# Replacements in a minibinder against a HAD family hydrolase

The target was a HAD family hydrolase from the TACK group.

Target sequence: MEECVVFDIDNTLFDSRERFDVVARRFGIISPRELPFEIQKEFWKSYMDPALLSLDRPIARAVEMAVLARRRGLKVIIITGRYERLRADTVTQLVQAGVPFDALIMRPEDNYQEDRDLKPFLVRRIRCNVVEYHDDDLDTLLEIGKMFPRALLFLHRPDGTFDIIQQENRKGH

Starting binder sequence: MEIDESESPTEQLRAVIRLAKAMSGRRRRRSGRKFTFTLDNGEEVVASSIDDFVFLLLRALAADR

In silico complex, binder last:
């Protein structure tokens, strides 16, 4: 099984905070978490508007880490919570930022799962040995770590800094 | 500092990062803290933060290809 490195897009490879803020202002909220579920779905649908993608800015260090992964001989896989309908616009963004990738895996149109539930399902489908996983969502990283105990888990921030999440050795003793 | 050279580059990187993480909260408690590692080829990686250190290690591994 080939070794691969996985990257998220929003707030990992691209600073998407301005896009989030525009949509949050349109809804009159700070956080969509407090909204009824049906309204939360509308919030996230609005967030994933192709017309707003131009607000995103590449995160230079994260982009270079993807380039370095390819130079290290590893497959580069992008797994994103963005809906499939954004695929063409997302590919344009990635290419323009110089992000190399061997596959782009996206959220199915009728899927409303949290990233921490969706992304483990998506990563299982690529059937690669994940040696690094890069994301801005700690819950997602923790779920991935259960599947790939030896993977390095990178917790990214939009300012280009990151932490590496310590994984427990198996068996507590 | 001991790296199993029979391990893949990814496994070697994991070992170095694990060591650096273990030391980061207990290192020299003054300004000027440094993360340092010397690769088998004599190349030295030095940085003042864990994320800079890991980034430079990744760059060094990529250059080895």
């Amino acid at each position: 099984m080939e070794e691969c490195v996985v990257f998220d897009i929003d707030n990992t490879l691209f600073d998407s905070r301005e896009r989030f803020d525009v949509v949050a202002r349109r809804f009159g909220i700070i956080s969509p978490r407090e909204l009824p579920f049906e309204i939360q779905k509308e919030f996230w649908k609005s967030y994933m508007d192709p017309a707003l993608l131009s607000l995103d800015r590449p995160i230079a260090r994260a982009v270079e880490m993807a380039v370095l992964a390819r130079r290290r001989g590893l497959k580069v896989i992008i797994i994103t919570g963005r809906y499939e309908r954004l695929r063409a616009d997302t590919v344009t963004q990635l290419v323009q930022a110089g992000v190399p990738f061997d596959a782009l895996i996206m959220r199915p149109e009728d899927n409303y799962q949290e990233d921490r539930d969706l992304k483990p399902f998506l990563v299982r489908r690529i059937r690669c040995n994940v040696v690094e996983y890069h994301d801005d969502d700690l819950d997602t990283l923790l779920e991935i770590g259960k599947m790939f105990p030896r993977a390095l888990l990178f917790l990214h921030r939009p300012d280009g800094t990151f932490d590496i999440i310590q994984q427990e050795n198996r068996k507590g003793h | 500092m001991e790296i199993d050279e029979s391990e893949s580059p990814t496994e070697q990187l994991r070992a170095v990062i694990r060591l650096a993480k273990a030391m980061s909260g207990r290192r020299r408690r003054r300004s000027g803290r440094k993360f340092t590692f010397t690769l088998d080829n004599g190349e030295e990686v030095v940085a003042s933060s864990i994320d800079d250190f890991v980034f430079l290690l990744l760059r060094a591994l990529a250059a080895d290809r």

All structures and changes in binding described here were predicted by computation, and none was confirmed by measurement.

## I17K+F55Y

The mutant I17K+F55Y was predicted to bind far worse than the starting design, which remained the parent sequence. Ile17, on the binder's first helix, had rested against target Leu152 and Ile164, while Phe55, on its second helix, had covered target Arg61, Glu64 and Met65. The mutant could not be placed reliably on the target. A charge facing nonpolar side chains was a plausible cause, although the added tyrosine hydroxyl may also have interfered.

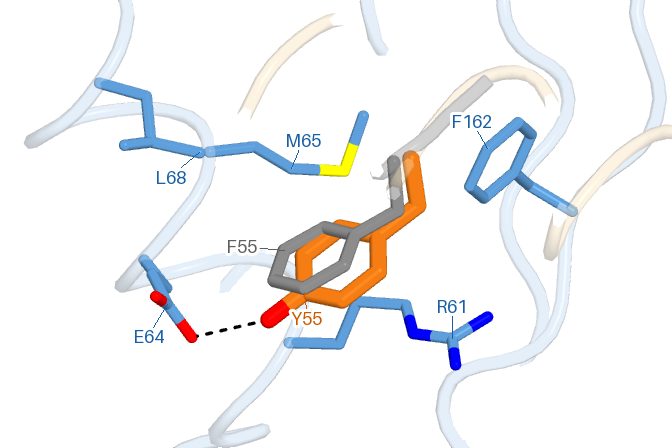
F55Y is shown with the old side chain in gray, the new one in orange, and target Arg61, Glu64, Met65, Leu68 and Phe162 in blue. In every panel, a dashed line is a polar contact in that particular model; the text goes by what most predictions agree on, which may be fewer bonds.

## L13W+R65L

Predicted affinity fell with L13W+R65L, and neither replacement was kept. Binder Leu13 had contacted target Leu152, whereas the tryptophan lay against target Arg72. The binder's terminal residue 65 still touched that arginine, and its Leu58 now did too, but its Leu61 and Ala62 no longer did. The bulky indole may have disturbed the packing there.

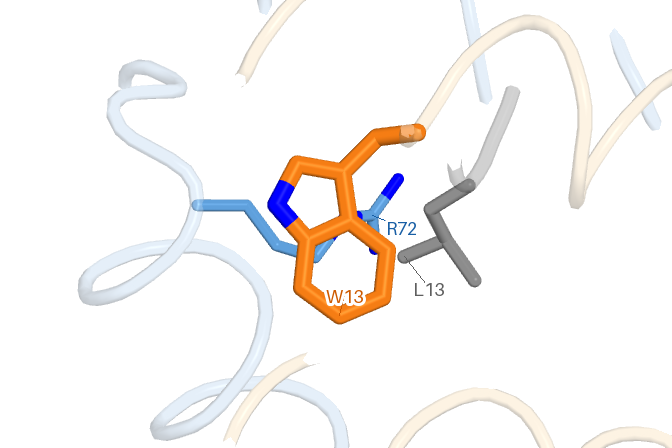
L13W appears beside target Arg72, with the old binder laid onto the new pose.

## K21Q+L58I

K21Q+L58I was favored by the calculation and became the parent sequence. On the binder's second helix, Leu58 had touched target Met65, while the isoleucine met target Leu68 and Arg72. Binder position 21 only grazed the target before and after. Elsewhere, binder Asp51 gained a salt bridge to target Arg61, and binder Leu61 lost its contact. The β-branched isoleucine may have fitted the target helix better, but its effect was not separated from that of removing the lysine's charge.

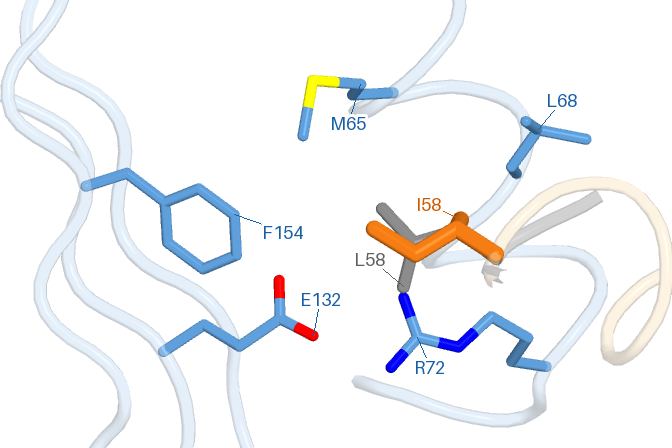
L58I is shown among target Met65, Leu68, Arg72, Glu132 and Phe154.

## I17V+L61I

With I17V+L61I, predicted affinity rose, and both replacements were carried forward. In the parent sequence, Ile17 had reached only target Leu152, whereas the smaller valine touched Ile164 as well. Binder position 61 had no lasting contact in either form, and binder Arg65 gained a hydrogen bond to the backbone of target Arg71. A shorter, still nonpolar side chain perhaps let the first helix settle against the target's strands.

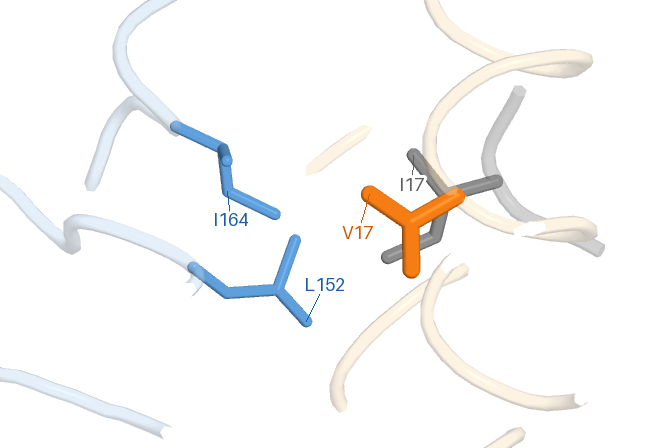
I17V is drawn with target Leu152 and Ile164.

## E2N+I50F+R65Q

The mutant E2N+I50F+R65Q was predicted to bind better and became the parent sequence. On the binder's second helix, Phe50 reached target Ile164, which the isoleucine had not, and Ile58 added a contact with target Phe154. Binder Gln65 gave up the arginine's hydrogen bond and only brushed target Arg71 and Arg72, while binder position 2 stayed out of the interface. Wider nonpolar coverage plausibly outweighed the lost bond.

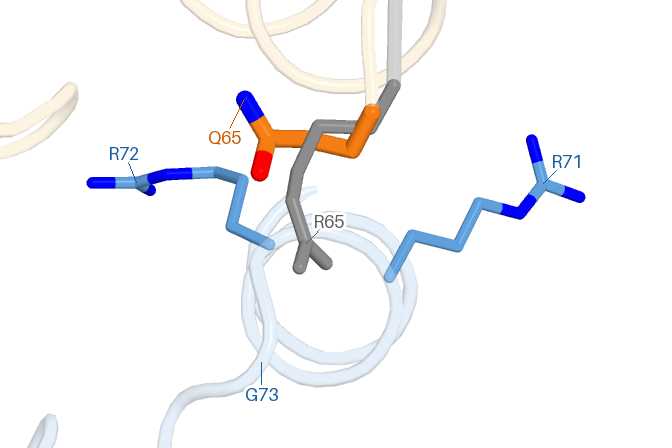
R65Q is shown near target Arg71, Arg72 and Gly73.

## R14E+Q21E+A62R

R14E+Q21E+A62R was strongly disfavored by the calculation and was discarded. Binder Arg14 had hydrogen-bonded to the backbone of target Arg150 despite their like charges. Glutamate scarcely reached that residue, and the salt bridge to it from binder Glu11 also vanished. Binder Glu21 exchanged a hydrogen bond to the backbone of target Ile164 for a salt bridge with target Arg170, and binder Arg62 lost the alanine's packing against target Leu68 and Arg72. Charge complementarity apparently could not repay the lost backbone bonds and close fit.

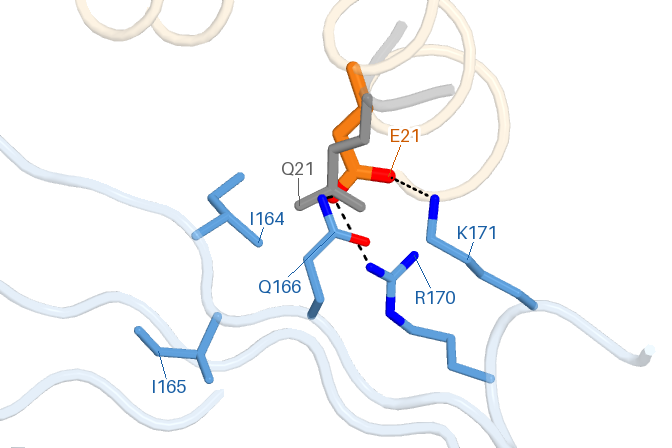
Q21E appears with target Ile164, Ile165, Gln166, Arg170 and Lys171.

## M23E+S24R+G25R+R59K

Predicted affinity rose for M23E+S24R+G25R+R59K, and all four replacements entered the parent sequence. On the binder's first helix, Arg24 formed a salt bridge with target Asp163, where serine had made no contact. Its neighbor Arg25 skimmed target Gln166, and binder position 23 remained uninvolved. Binder Lys59 preserved the salt bridge to target Glu64 and also leaned on target Leu68. The new ion pair was a likely contributor, though it was not tested alone.

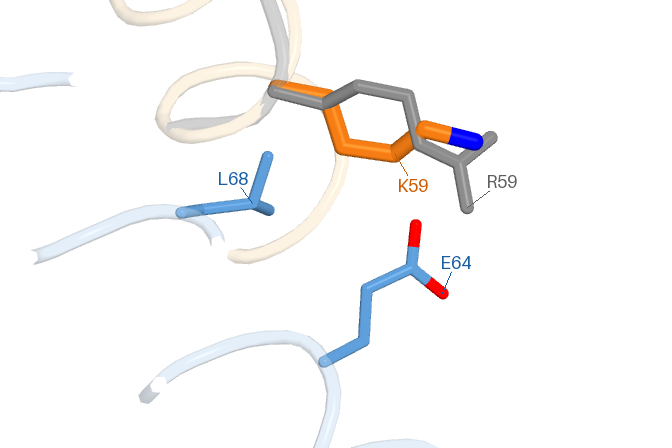
R59K is drawn beside target Glu64 and Leu68.

## R29G+R33A+S49R

The calculation favored R29G+R33A+S49R, which became the parent sequence. All three positions lay in binder loops. Residues 29 and 33 did not engage the target before or after, and Arg49 gained only a marginal contact with target Thr161. The contacts did not explain the gain.

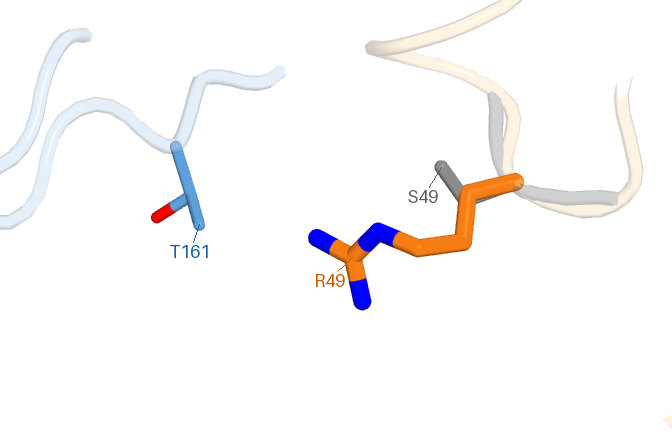
S49R is shown near target Thr161.

## L19A+N41S+V54I

L19A+N41S+V54I left predicted affinity about the same, and the parent sequence was retained. Binder Val54 sat against target Phe154, Phe162 and Ile164, and isoleucine touched the same residues. This nonpolar patch seemed to accept an extra carbon without rewarding it. Binder positions 19 and 41 lay outside the interface.

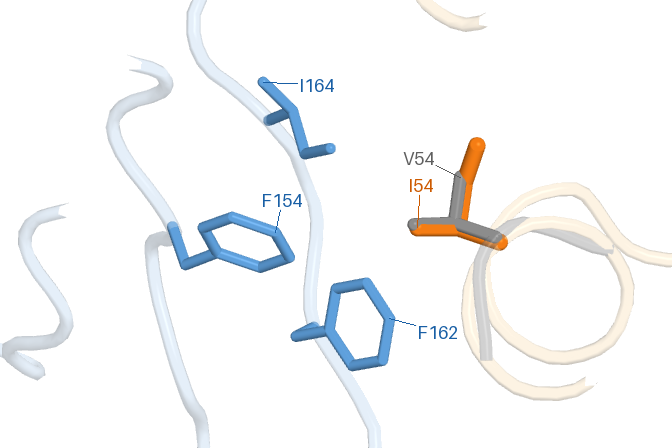
V54I appears with target Phe154, Phe162 and Ile164.

## E7L+R30K

The mutant E7L+R30K was predicted to bind about as well as the parent sequence and was not adopted. Both replacements fell in binder loops that made no persistent contact with the target. Binder Arg14 picked up a contact with target Leu152, to no evident benefit.

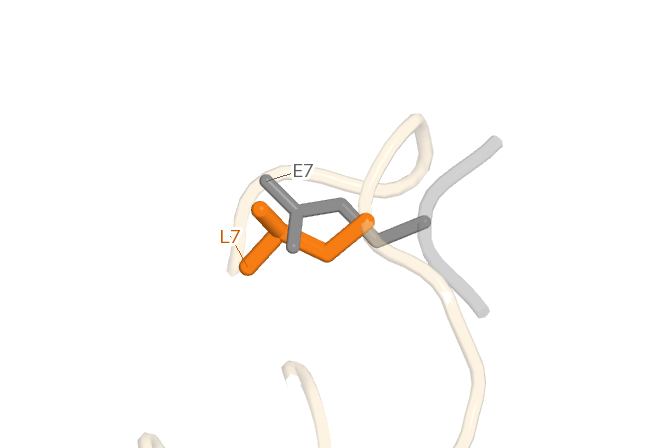
E7L is shown with no target residue close enough to be drawn.

## R24H+F50H

Predicted affinity fell sharply with R24H+F50H, so the parent sequence stood. Binder His24 lost the salt bridge to target Asp163, as might be expected of a shorter, mostly neutral side chain. Binder His50 still touched target Ile164, but with a more polar ring, and binder Val17 and Gln21 both lost their hold on that residue. Either replacement, or both, could have loosened the fit along this target strand.

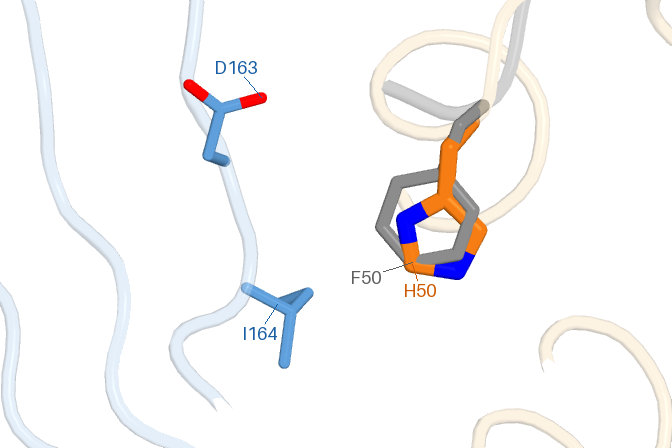
F50H is drawn with target Asp163 and Ile164.

## E7L+V54I

The calculation was essentially indifferent to E7L+V54I, and the mutant was not kept. Binder Leu7 stayed clear of the target, while Ile54 reproduced the valine's contacts with target Phe154, Phe162 and Ile164. This agreed with the earlier mutants that had carried these replacements in other combinations.

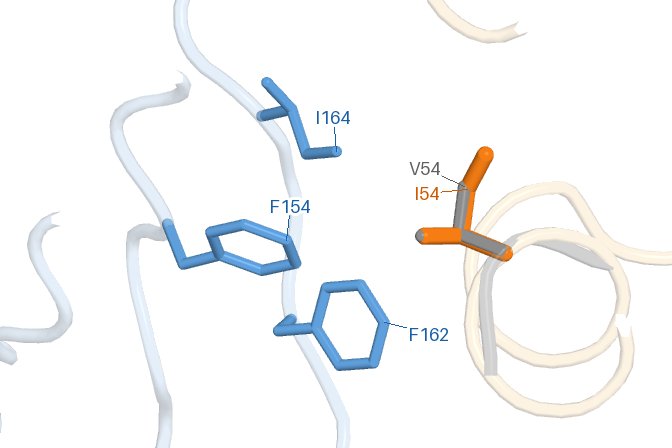
V54I is shown against target Phe154, Phe162 and Ile164.

## R14M+R49G+D51S

R14M+R49G+D51S was predicted to bind far worse and was dropped. Binder Met14 lay on target Val131 and Leu152, but could not replace the hydrogen bond to the backbone of target Arg150. Binder Asp51 had made a salt bridge with target Arg61 and a hydrogen bond to the backbone of target Phe162; serine lost both, though it hydrogen-bonded to the arginine. Binder Gly49 gave up only a faint contact. Binder Thr10 and Glu11 also parted from target Glu3 and Arg150, respectively, suggesting that polar anchoring had weakened on both helices.

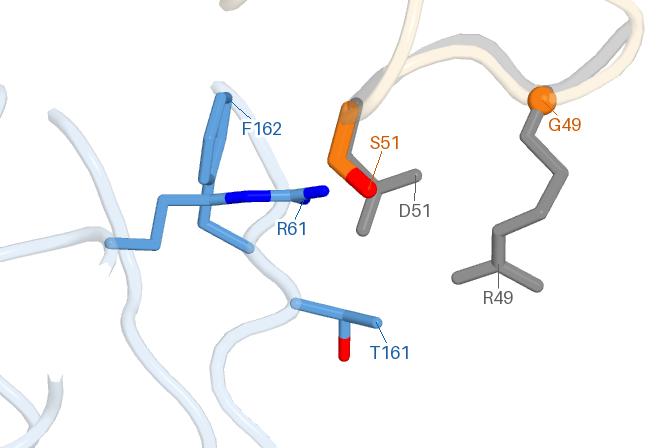
D51S+R49G appears with target Arg61, Thr161 and Phe162.

## E11P+R14A+R49S+F55E

The calculation heavily disfavored E11P+R14A+R49S+F55E, leaving the parent sequence in place. No trustworthy binding geometry emerged, so only the old contacts offered clues. Binder Glu11 and Arg14 had both held target Arg150, and proline may also have distorted their helix. Glutamate at binder position 55 would have put a negative charge near target Glu64 in place of an aromatic ring. Binder Arg49 had been peripheral.

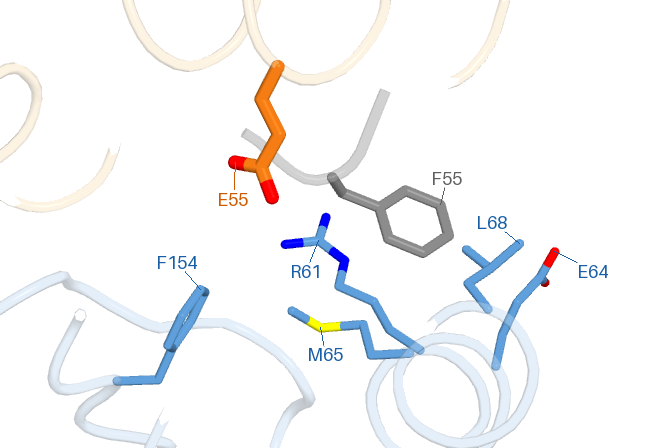
F55E is shown with the mutant laid onto the earlier design's pose, among target Arg61, Glu64, Met65, Leu68 and Phe154.

## E11Q+I58V+K59R

Predicted affinity was about unchanged by E11Q+I58V+K59R, which was not carried forward. Binder Gln11 lost the salt bridge to target Arg150, and binder Val58 kept target Leu68 and Arg72 but no longer reached Phe154. Binder Arg59 paired with target Glu64, whereas the lysine in the current parent sequence had only rested on target Leu68. Either these changes offset one another or each mattered little.

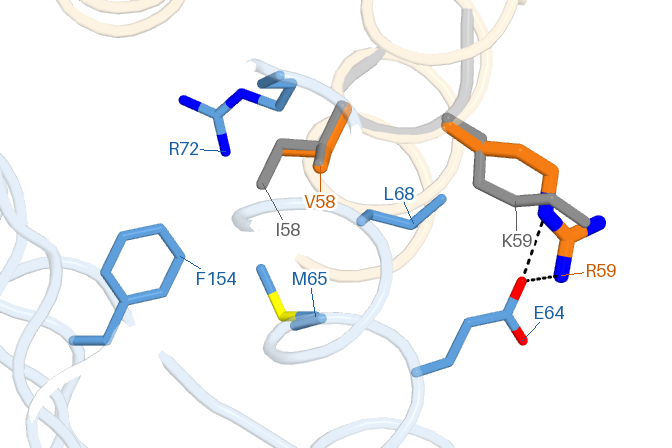
I58V+K59R is drawn with target Glu64, Met65, Leu68, Arg72 and Phe154.

## S31P+V54I

S31P+V54I was neither clearly favored nor disfavored, and the parent sequence stayed. Binder position 31 lay in a loop off the interface, where proline was apparently tolerated. Binder Ile54 again met the same nonpolar target residues as valine.

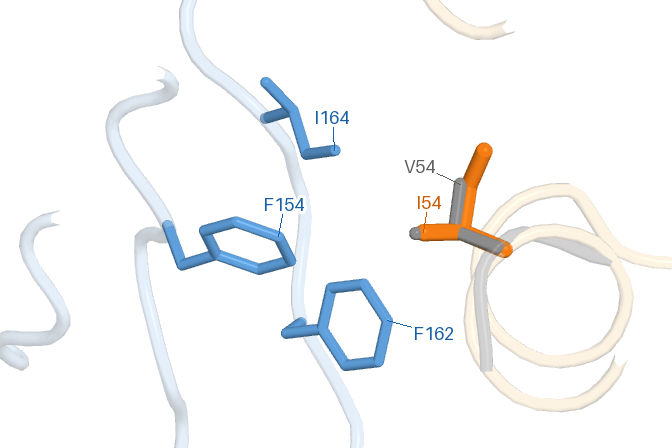
V54I appears beside target Phe154, Phe162 and Ile164.

## V17T+Q21E+F55K

With V17T+Q21E+F55K, predicted affinity fell steeply, and the mutant was set aside. Binder Lys55 formed a salt bridge with target Glu64 but lost the phenylalanine's broad packing. Binder Thr17 no longer touched target Leu152, and binder Glu21 again lacked the hydrogen bond to the backbone of target Ile164. The binder as a whole shifted, suggesting that an ion pair could not stand in for the contacts that had positioned it.

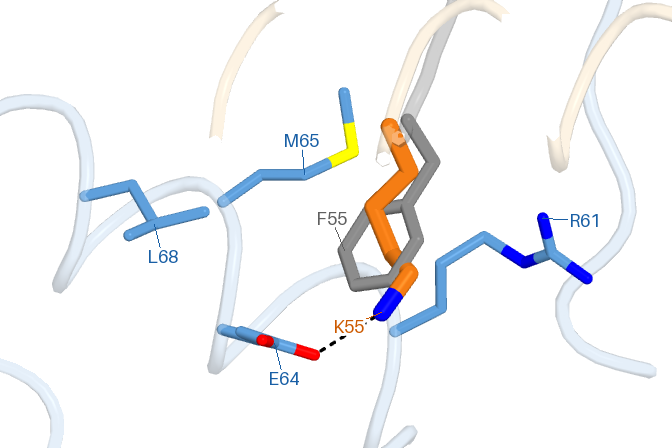
F55K is shown among target Arg61, Glu64, Met65 and Leu68.

## F50L+D52S+V54R

The mutant F50L+D52S+V54R was predicted to bind much worse and was not kept. Its placement on the target was too uncertain to assign contacts. Arginine at binder position 54 would have pushed a long, charged side chain into target Phe154, Phe162 and Ile164, probably at considerable cost. Removing the salt bridge from binder Asp52 to target Arg61, and the ring of binder Phe50 from target Ile164, may have added to the loss.

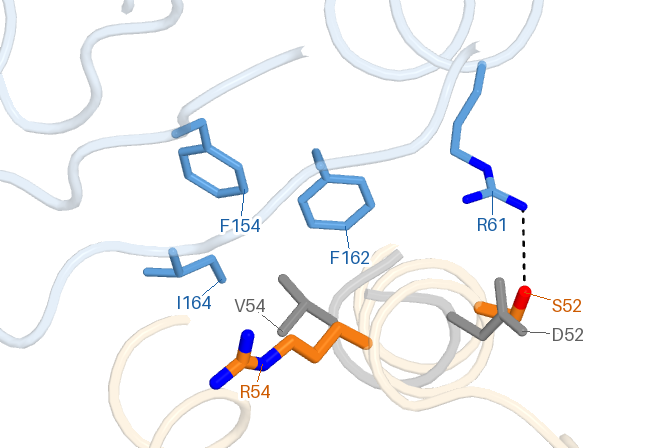
V54R+D52S is drawn with target Arg61, Phe154, Phe162 and Ile164.

## The resulting design

The best design carried E2N+I17V+K21Q+M23E+S24R+G25R+R29G+R33A+S49R+I50F+L58I+R59K+L61I+R65Q. It was predicted to bind far better than the starting binder, and its interface was modelled with confidence.

Final binder sequence: MNIDESESPTEQLRAVVRLAQAERRRRRGRSGAKFTFTLDNGEEVVASRFDDFVFLLIKAIAADQ

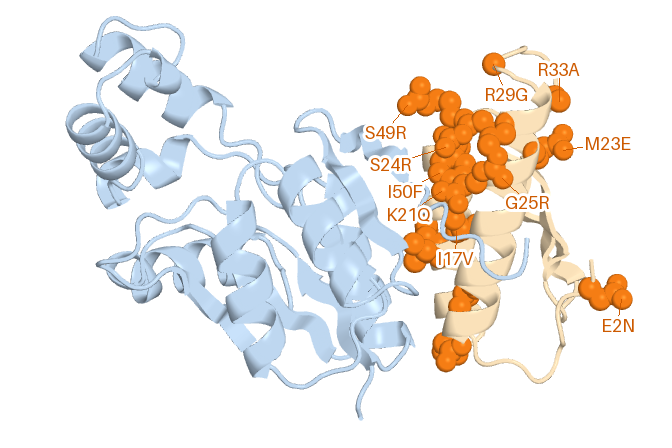
The whole final complex is shown with the target in pale blue, the binder in pale orange, and side chains that differ from the start as orange spheres.

## What the predictions favored for this target

The predictions favored a nonpolar center spanning both binder helices. Binder Leu13, Val17, Phe50 and Val54 covered the target's strand residues Leu152, Phe154, Phe162 and Ile164, with isoleucine serving about equally at position 54. Binder Phe55, Ile58 and the small Ala62 lay along the target helix from Arg61 to Arg72.

Around that center, the favored designs had polar side chains with specific partners. Binder Arg14, Gln21 and Asp51 hydrogen-bonded to the target backbone at Arg150, Ile164 and Phe162, respectively. Binder Asp51 and Asp52 paired with target Arg61, and binder Arg24 with target Asp163. The charge at binder position 11 and the choice of lysine or arginine at 59 seemed less critical.

The calculation disfavored mutants that put polar or charged residues at binder positions 17, 50, 54 or 55, added bulk at 13 or 62, or replaced Arg14, even with a residue opposite in charge to target Arg150. Because these replacements came in groups, their individual costs remained inferences. Overall, the predictions favored adding salt bridges at the rim only where nonpolar packing and the hydrogen bonds from binder positions 14, 21 and 51 were preserved.